# Substitutions in a minibinder designed against an Erwiniaceae tautomerase family protein

The target was a tautomerase family protein from Erwiniaceae.

Target sequence: MPFSRIALPVGTTSDFRTSLSEILHLTLVDFFDVPPDDCFQLLDEYAPEQRVFPRHYLGGPRSEGFIWFHITAGRPRSVEQKQQFYHHLAHRLSSELAVRPEDVMVTLSFTQPEDWSFACGNAFHWPAENTL

Starting binder sequence: SDDDDPSLSLEERLIRLLRRQRARGVTVTAARLDAAELEEQYGVPFPPNEVMIFVKIVRASAEDKARIRRLARRLQRSGEGGHRYIVELDLVD

Predicted structure:
Amino acid sequence: MPFSRIALPVGTTSDFRTSLSEILHLTLVDFFDVPPDDCFQLLDEYAPEQRVFPRHYLGGPRSEGFIWFHITAGRPRSVEQKQQFYHHLAHRLSSELAVRPEDVMVTLSFTQPEDWSFACGNAFHWPAENTL
Amino acid sequence: SDDDDPSLSLEERLIRLLRRQRARGVTVTAARLDAAELEEQYGVPFPPNEVMIFVKIVRASAEDKARIRRLARRLQRSGEGGHRYIVELDLVD
């Protein structure tokens, strides 16, 4: 149940954004146990005057290629799952798209099943009945 | 092991793996919903070939969690029985 916003600068190519989206999704599948078909993303492009971030703060130097991944997930993940996700996301972006690891920022917001309505105003819930 | 038994469907392998976890005292809550059951539960229509399997497991070993993930990924790619499988895993420490 992830929904992700990817904040990136204007001026990237469509191929770059497509690859960025795919790398994020496959990393969620691999490390957050996300089903392959469960992909909700917005890619938000910002002009230079709309982007305010420090060159150095708990990491750096950041460049104008700075990207923020804001991920809302349906249920909590362990500290180990989060650590693996951060590591592999930054590594894949670096190796496959030449994104500098210093330019990759991730924030996670965890929710409960009842915080989601996927369509038609219906709340999501896990099945109450144990049938297996 | 049943995990690798080629005479068993991937869904059967997953179900047996979950039952072995439960037999070992691991807390397992799991459900299989076909399209009609999904529509009943969620109030919207589903594709007729869709099957969702929900699995919550508490404190399985790292090895057993990896086995569950492997079978779930294989099942979702398989098209087994003409179904579109979606497996929701909640593997709680």

All structures and binding changes were computed predictions, and none was measured experimentally.

## 1. Arg22 to Gln and Phe54 to Ile

Changing binder Arg22 to Gln and Phe54 to Ile was predicted to be very harmful. In helix 1, Gln22 lost the arginine's hydrogen bonds to target Asn130 and the Leu132 backbone. In strand 2, Ile54 still lay against target Trp126 and Pro127 but no longer reached Phe124. Either loss could have contributed, and the starting design remained the running best.

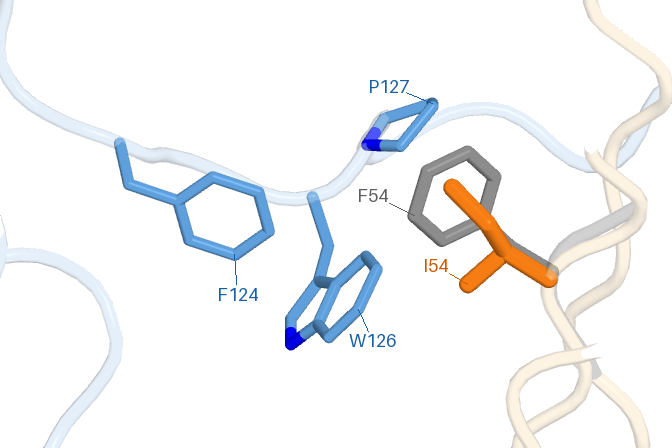
Phe54 to Ile, with the old side chain gray, the new one orange, and target Phe124, Trp126 and Pro127 blue. Each close-up shows one of several predicted models, with close polar atoms joined by dashes; the text goes by what most predictions agree on, which may be fewer bonds.

## 2. Tyr42 to Ser

Tyr42 to Ser, in binder helix 2, was predicted to be harmless. The small serine gave up the ring's contacts with target Phe124 and His125, and hydrogen bonds to Asn122 and His125 disappeared. The contacts did not explain this tolerance, and the substitution was not kept.

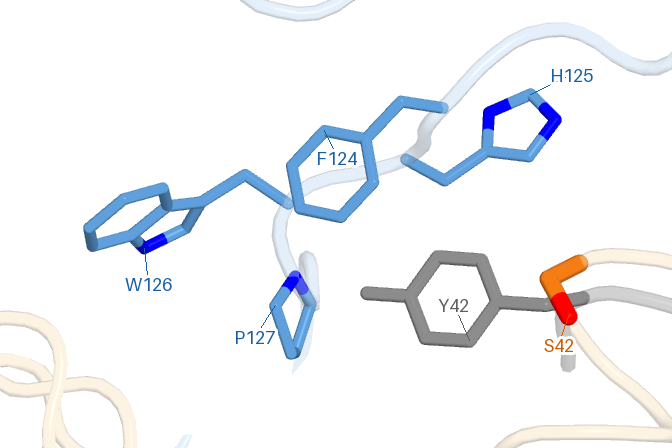
Tyr42 to Ser beside target Phe124, His125, Trp126 and Pro127.

## 3. Ile15 to Trp and Ile53 to Thr

The mutant combining Ile15 to Trp with Ile53 to Thr was predicted to be severely harmful. Binder Ile15 (helix 1) had rested against target Leu132, which binder Ile53 (strand 2) only grazed. The mutant could not be placed reliably, so its contacts were unknown.

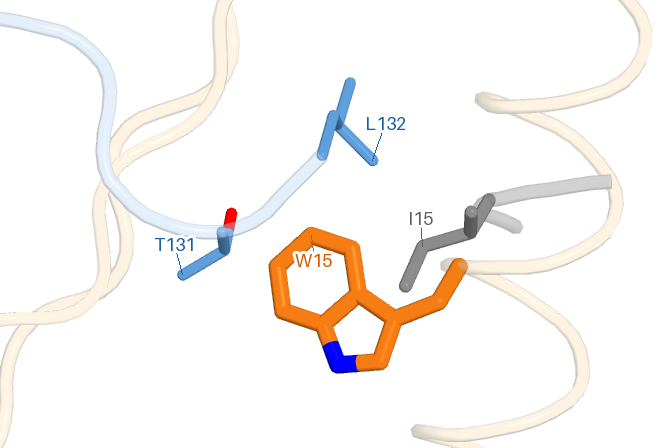
Ile15 to Trp with target Thr131 and Leu132.

## 4. Lys56 to Phe and Leu91 to His

Together, Lys56 to Phe and Leu91 to His were predicted to be very harmful. Binder Phe56 (strand 2) gained contact with target Trp126, while His91 (strand 3) lost a marginal one with target Asp33. Hydrogen bonds to target Asn130 and Thr131 also rearranged. The added aromatic contact evidently did not offset the other changes.

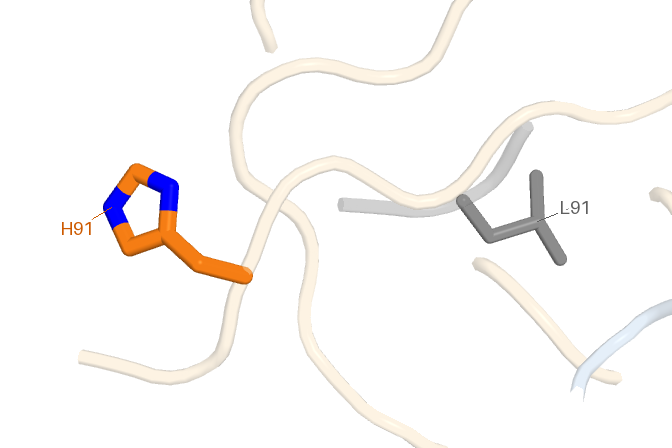
Leu91 to His, with the old binder laid onto the new pose and no target residue near enough to draw.

## 5. Arg22 to Val and Val28 to Ile

A harmful effect was predicted for Arg22 to Val with Val28 to Ile. Binder Val22, short and nonpolar, could not replace the arginine's hydrogen bonds to the target's C-terminal tail, whereas position 28 (strand 1) brushed target Asn130 as before. Position 22 was thus the likelier cause, though it was not isolated.

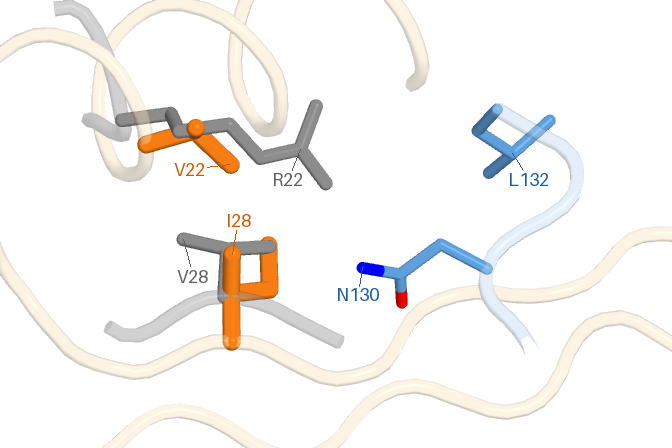
Arg22 to Val and Val28 to Ile near target Asn130 and Leu132.

## 6. Asp90 to His

In binder strand 3, Asp90 to His was predicted to be harmless. Histidine lost the salt bridge to target Arg75 but stayed against both Arg75 and Trp126, suggesting that this charge pair was dispensable on its own. The running best did not change.

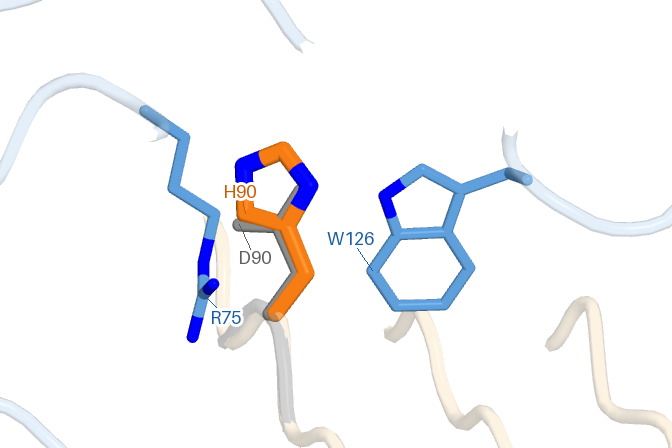
Asp90 to His with target Arg75 and Trp126.

## 7. Val87 to Lys and Asp90 to Ala

Pairing Val87 to Lys with Asp90 to Ala was predicted to be highly harmful. In binder strand 3, Val87 had only skimmed target Pro35, while Asp90 had engaged target Arg75 and Trp126. No dependable model of the complex emerged, and the two effects could not be separated.

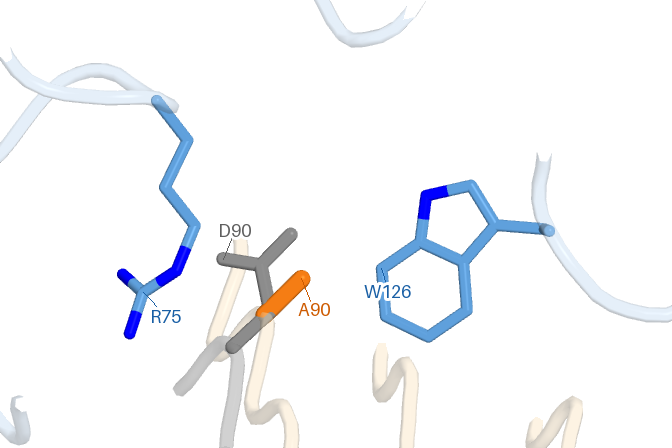
Asp90 to Ala beside target Arg75 and Trp126.

## 8. Gln41 to Glu

Gln41 to Glu, in binder helix 2, was predicted to be helpful, and this mutant became the running best. Glutamate preserved the glutamine's packing against target His125 and Pro127 and added a hydrogen bond to His125. The two side chains have similar reach, so the gain plausibly came from the carboxylate being a better acceptor for the histidine ring.

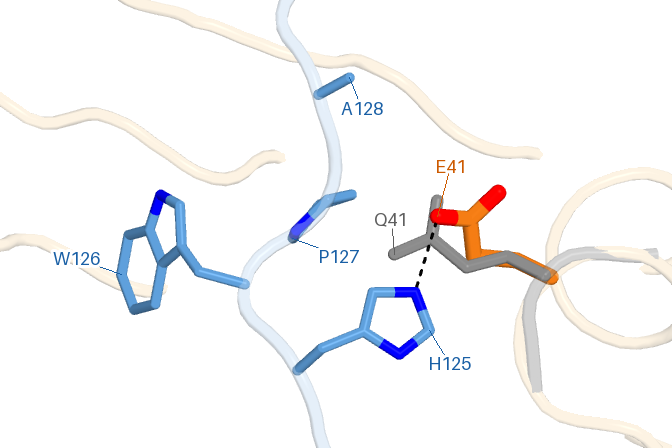
Gln41 to Glu with target His125, Trp126, Pro127 and Ala128.

## 9. Glu41 to Met and Asp93 to Tyr

Against the new running best, Glu41 to Met with Asp93 to Tyr was predicted to be harmful. Binder Met41 retained contact with target His125 and Pro127 but lacked the hydrogen bond. At the binder's C-terminus, Tyr93 lost a faint contact with target Ser78. The salt bridge from binder Asp90 to target Arg75 also disappeared.

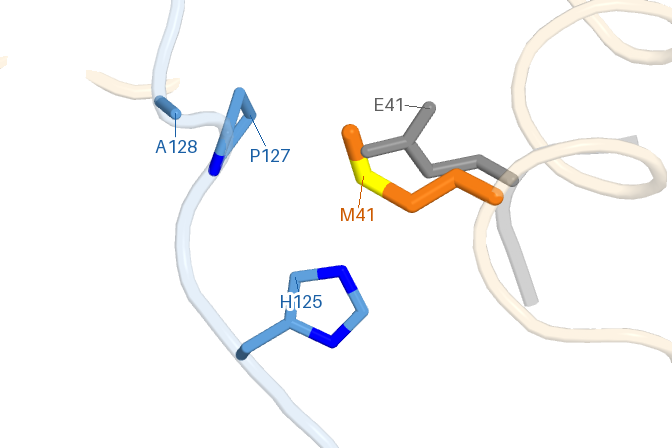
Glu41 to Met near target His125, Pro127 and Ala128.

## 10. Phe54 to Tyr

The conservative substitution Phe54 to Tyr was predicted to be harmful. Tyrosine kept target Trp126 and Pro127 but lost Phe124, and binder Asp90 no longer lay against Trp126. The added hydroxyl may have fitted poorly in this largely nonpolar patch.

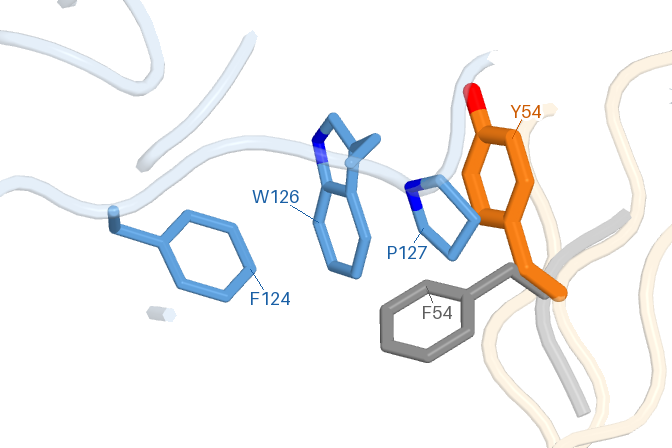
Phe54 to Tyr with target Phe124, Trp126 and Pro127.

## 11. Gln76 to Met

Changing Gln76 to Met in binder helix 3 was predicted to be harmless, and it was not carried forward. Both side chains rested on target Pro35 and Pro36, so this contact apparently did not require an amide.

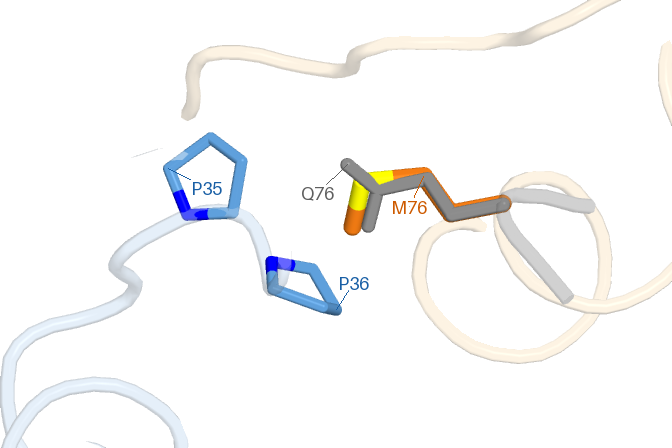
Gln76 to Met beside target Pro35 and Pro36.

## 12. Thr29 to Arg and Glu40 to Gln

Thr29 to Arg with Glu40 to Gln was predicted to be neutral. Binder Arg29 (strand 1) made fuller contact with target Glu129 than threonine had, but formed no salt bridge. Position 40 (helix 2) had no persistent target contact in either form. Neither substitution was retained.

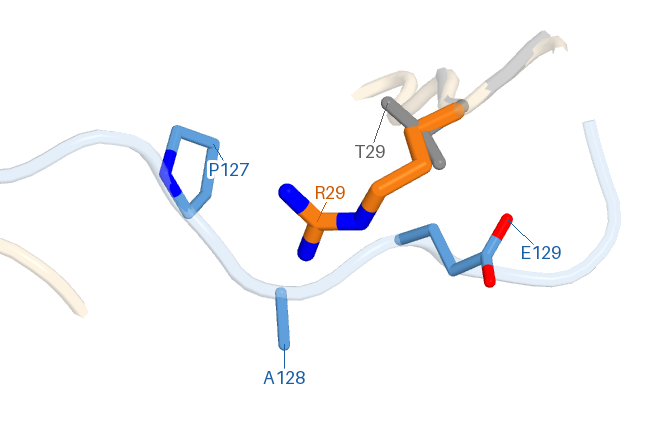
Thr29 to Arg near target Pro127, Ala128 and Glu129.

## 13. Glu41 to Thr and Leu89 to Trp

The combination of Glu41 to Thr and Leu89 to Trp was predicted to be very harmful. The shorter binder Thr41 lost the hydrogen bond to target His125 and the contact with Pro127. In strand 3, Trp89 kept the backbone hydrogen bond to target Arg75 and added packing and a hydrogen bond with Asp33. Whether the tryptophan softened or deepened the loss was unresolved.

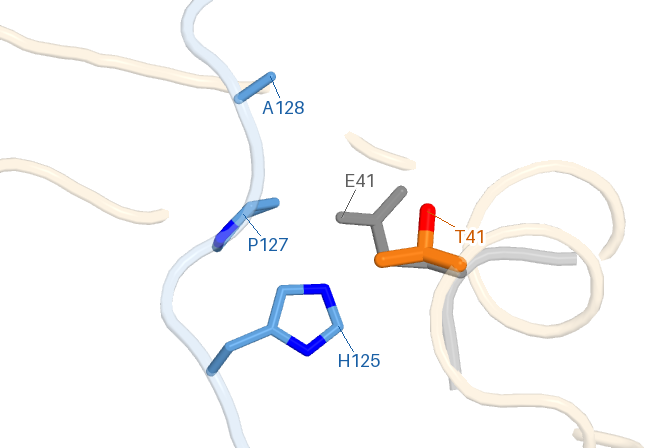
Glu41 to Thr with target His125, Pro127 and Ala128.

## 14. Glu41 to Ile

On its own, Glu41 to Ile was predicted to be harmful. Isoleucine still touched target His125 but could not hydrogen-bond to it, and it lost Pro127. The position seemed to favor a longer side chain with a polar tip.

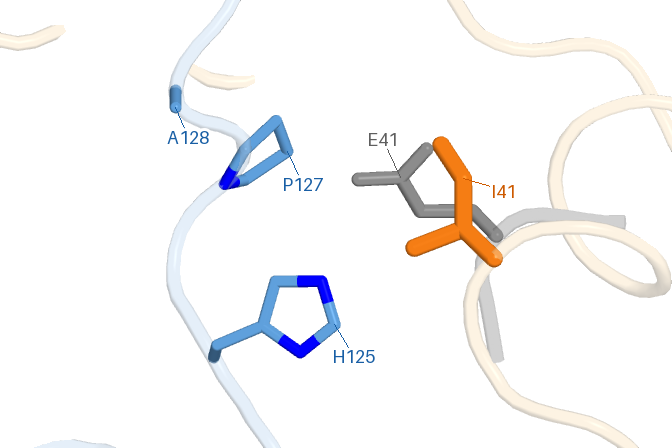
Glu41 to Ile beside target His125, Pro127 and Ala128.

## 15. Asp90 to Ala

Asp90 to Ala alone was predicted to be harmful. Alanine remained against target Arg75 and Trp126, but Arg75 lost its salt bridges to both binder position 90 and binder Glu88. The tolerated histidine of mutant 6, made in the starting design, had removed only the first. The double loss, or alanine's smaller surface, may explain the difference.

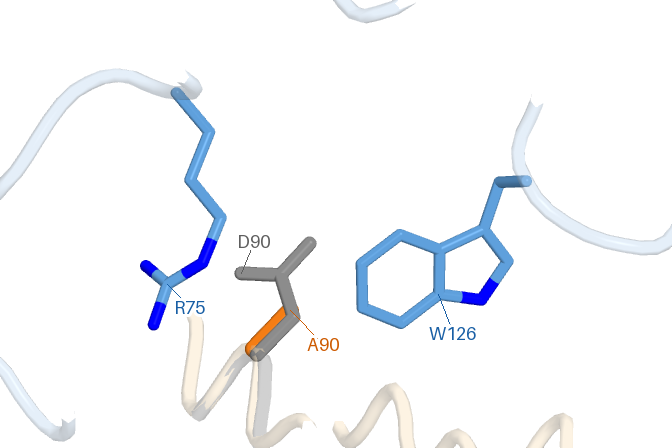
Asp90 to Ala with target Arg75 and Trp126.

## 16. Phe54 to Leu

A strongly harmful effect was predicted for Phe54 to Leu. Like isoleucine and tyrosine, leucine maintained contact with target Trp126 and Pro127 but not Phe124. Hydrophobicity alone thus appeared insufficient, and the flat, unsubstituted phenyl ring probably spanned this patch best.

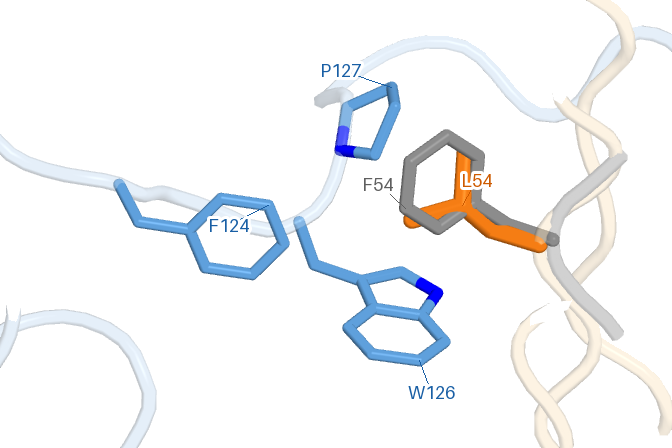
Phe54 to Leu near target Phe124, Trp126 and Pro127.

## 17. Ala31 to Asn

Ala31 to Asn, in binder strand 1, was predicted to be harmless. Asparagine kept the contact with target Pro127 and added hydrogen bonds to Thr131 and the Glu129 backbone. These brought no clear gain, perhaps because such groups bond equally well to water, and alanine was retained.

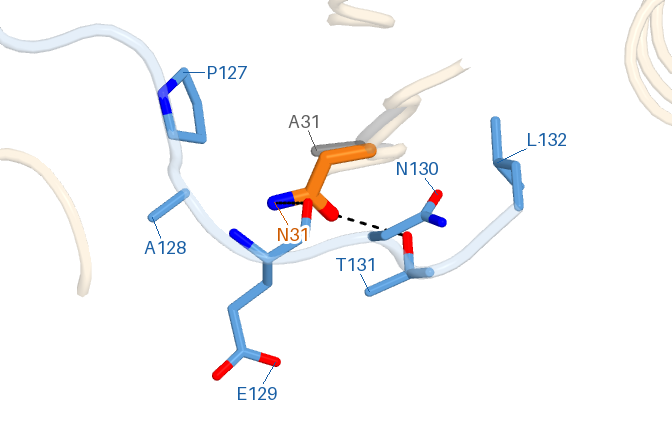
Ala31 to Asn with target residues Pro127 through Leu132.

## 18. Arg22 to Lys and Ile57 to Val

Arg22 to Lys together with Ile57 to Val was predicted to be helpful, and both entered the running best. Binder Arg22 had by then formed a salt bridge with target Glu129, which lysine preserved. Position 57 (strand 2) had no stable target contact before or after. Elsewhere, binder Leu18 and Val28 settled against target Leu132, and binder Thr29 against Glu129. The smaller side chains may have let the target's tail sit closer, but neither could be credited alone.

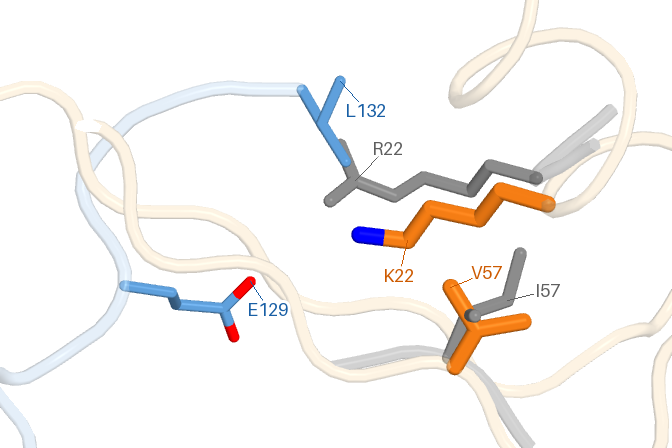
Arg22 to Lys and Ile57 to Val with target Glu129 and Leu132.

## 19. Glu41 to Met

As a single substitution, Glu41 to Met was predicted to be harmful, so glutamate stayed. Methionine kept contact with target His125 and added Pro127, but gave up the hydrogen bond to His125. This suggested that the polar interaction mattered more than extra nonpolar contact.

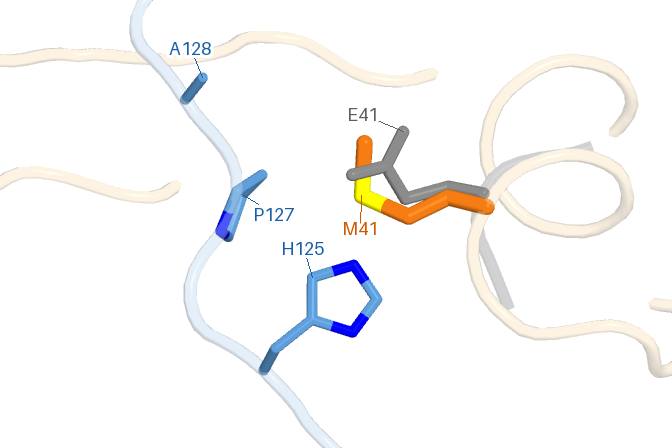
Glu41 to Met beside target His125, Pro127 and Ala128.

## Final design and predicted preferences

The best design overall was mutant 18, which carried Arg22 to Lys, Gln41 to Glu and Ile57 to Val. It was predicted to bind far better than the start, with a confidently modelled interface.

Final binder sequence: SDDDDPSLSLEERLIRLLRRQKARGVTVTAARLDAAELEEEYGVPFPPNEVMIFVKVVRASAEDKARIRRLARRLQRSGEGGHRYIVELDLVD

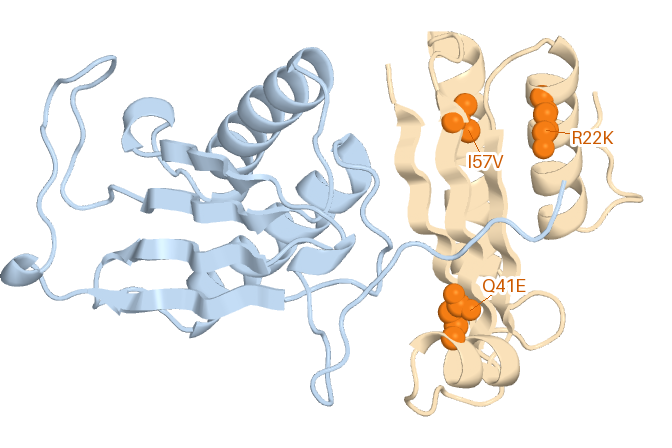
The final complex, with the target pale blue, the binder pale orange and side chains that differ from the start as orange spheres.

The predictions favored a binder fitted closely to the target's C-terminal stretch, from Phe124 to Leu132. Binder position 54 did best as phenylalanine, spanning target Phe124, Trp126 and Pro127, and position 41 as glutamate, hydrogen-bonded to target His125. A positive side chain at binder position 22 paired with target Glu129, although this position was only ever varied alongside another. Binder Ile15, Leu18, Val28 and Ala30 gave target Leu132 a nonpolar seat.

A second, largely charged surface matched binder Glu88 and Asp90 with target Arg75, and binder Arg69, Arg73 and Arg84 with target Asp33, Asp37 and Asp30 (Arg69 reaching Asp33, and Arg73 reaching Asp30). Of these binder residues only Asp90 was varied, and the results favored keeping at least one salt bridge to Arg75.

The predictions argued against aliphatic residues or tyrosine at binder position 54, nonpolar residues at 41 and alanine at 90. Positions 29, 31, 40, 42 and 76 tolerated the substitutions tried, but added contacts at 29 and 31 did not improve predicted binding.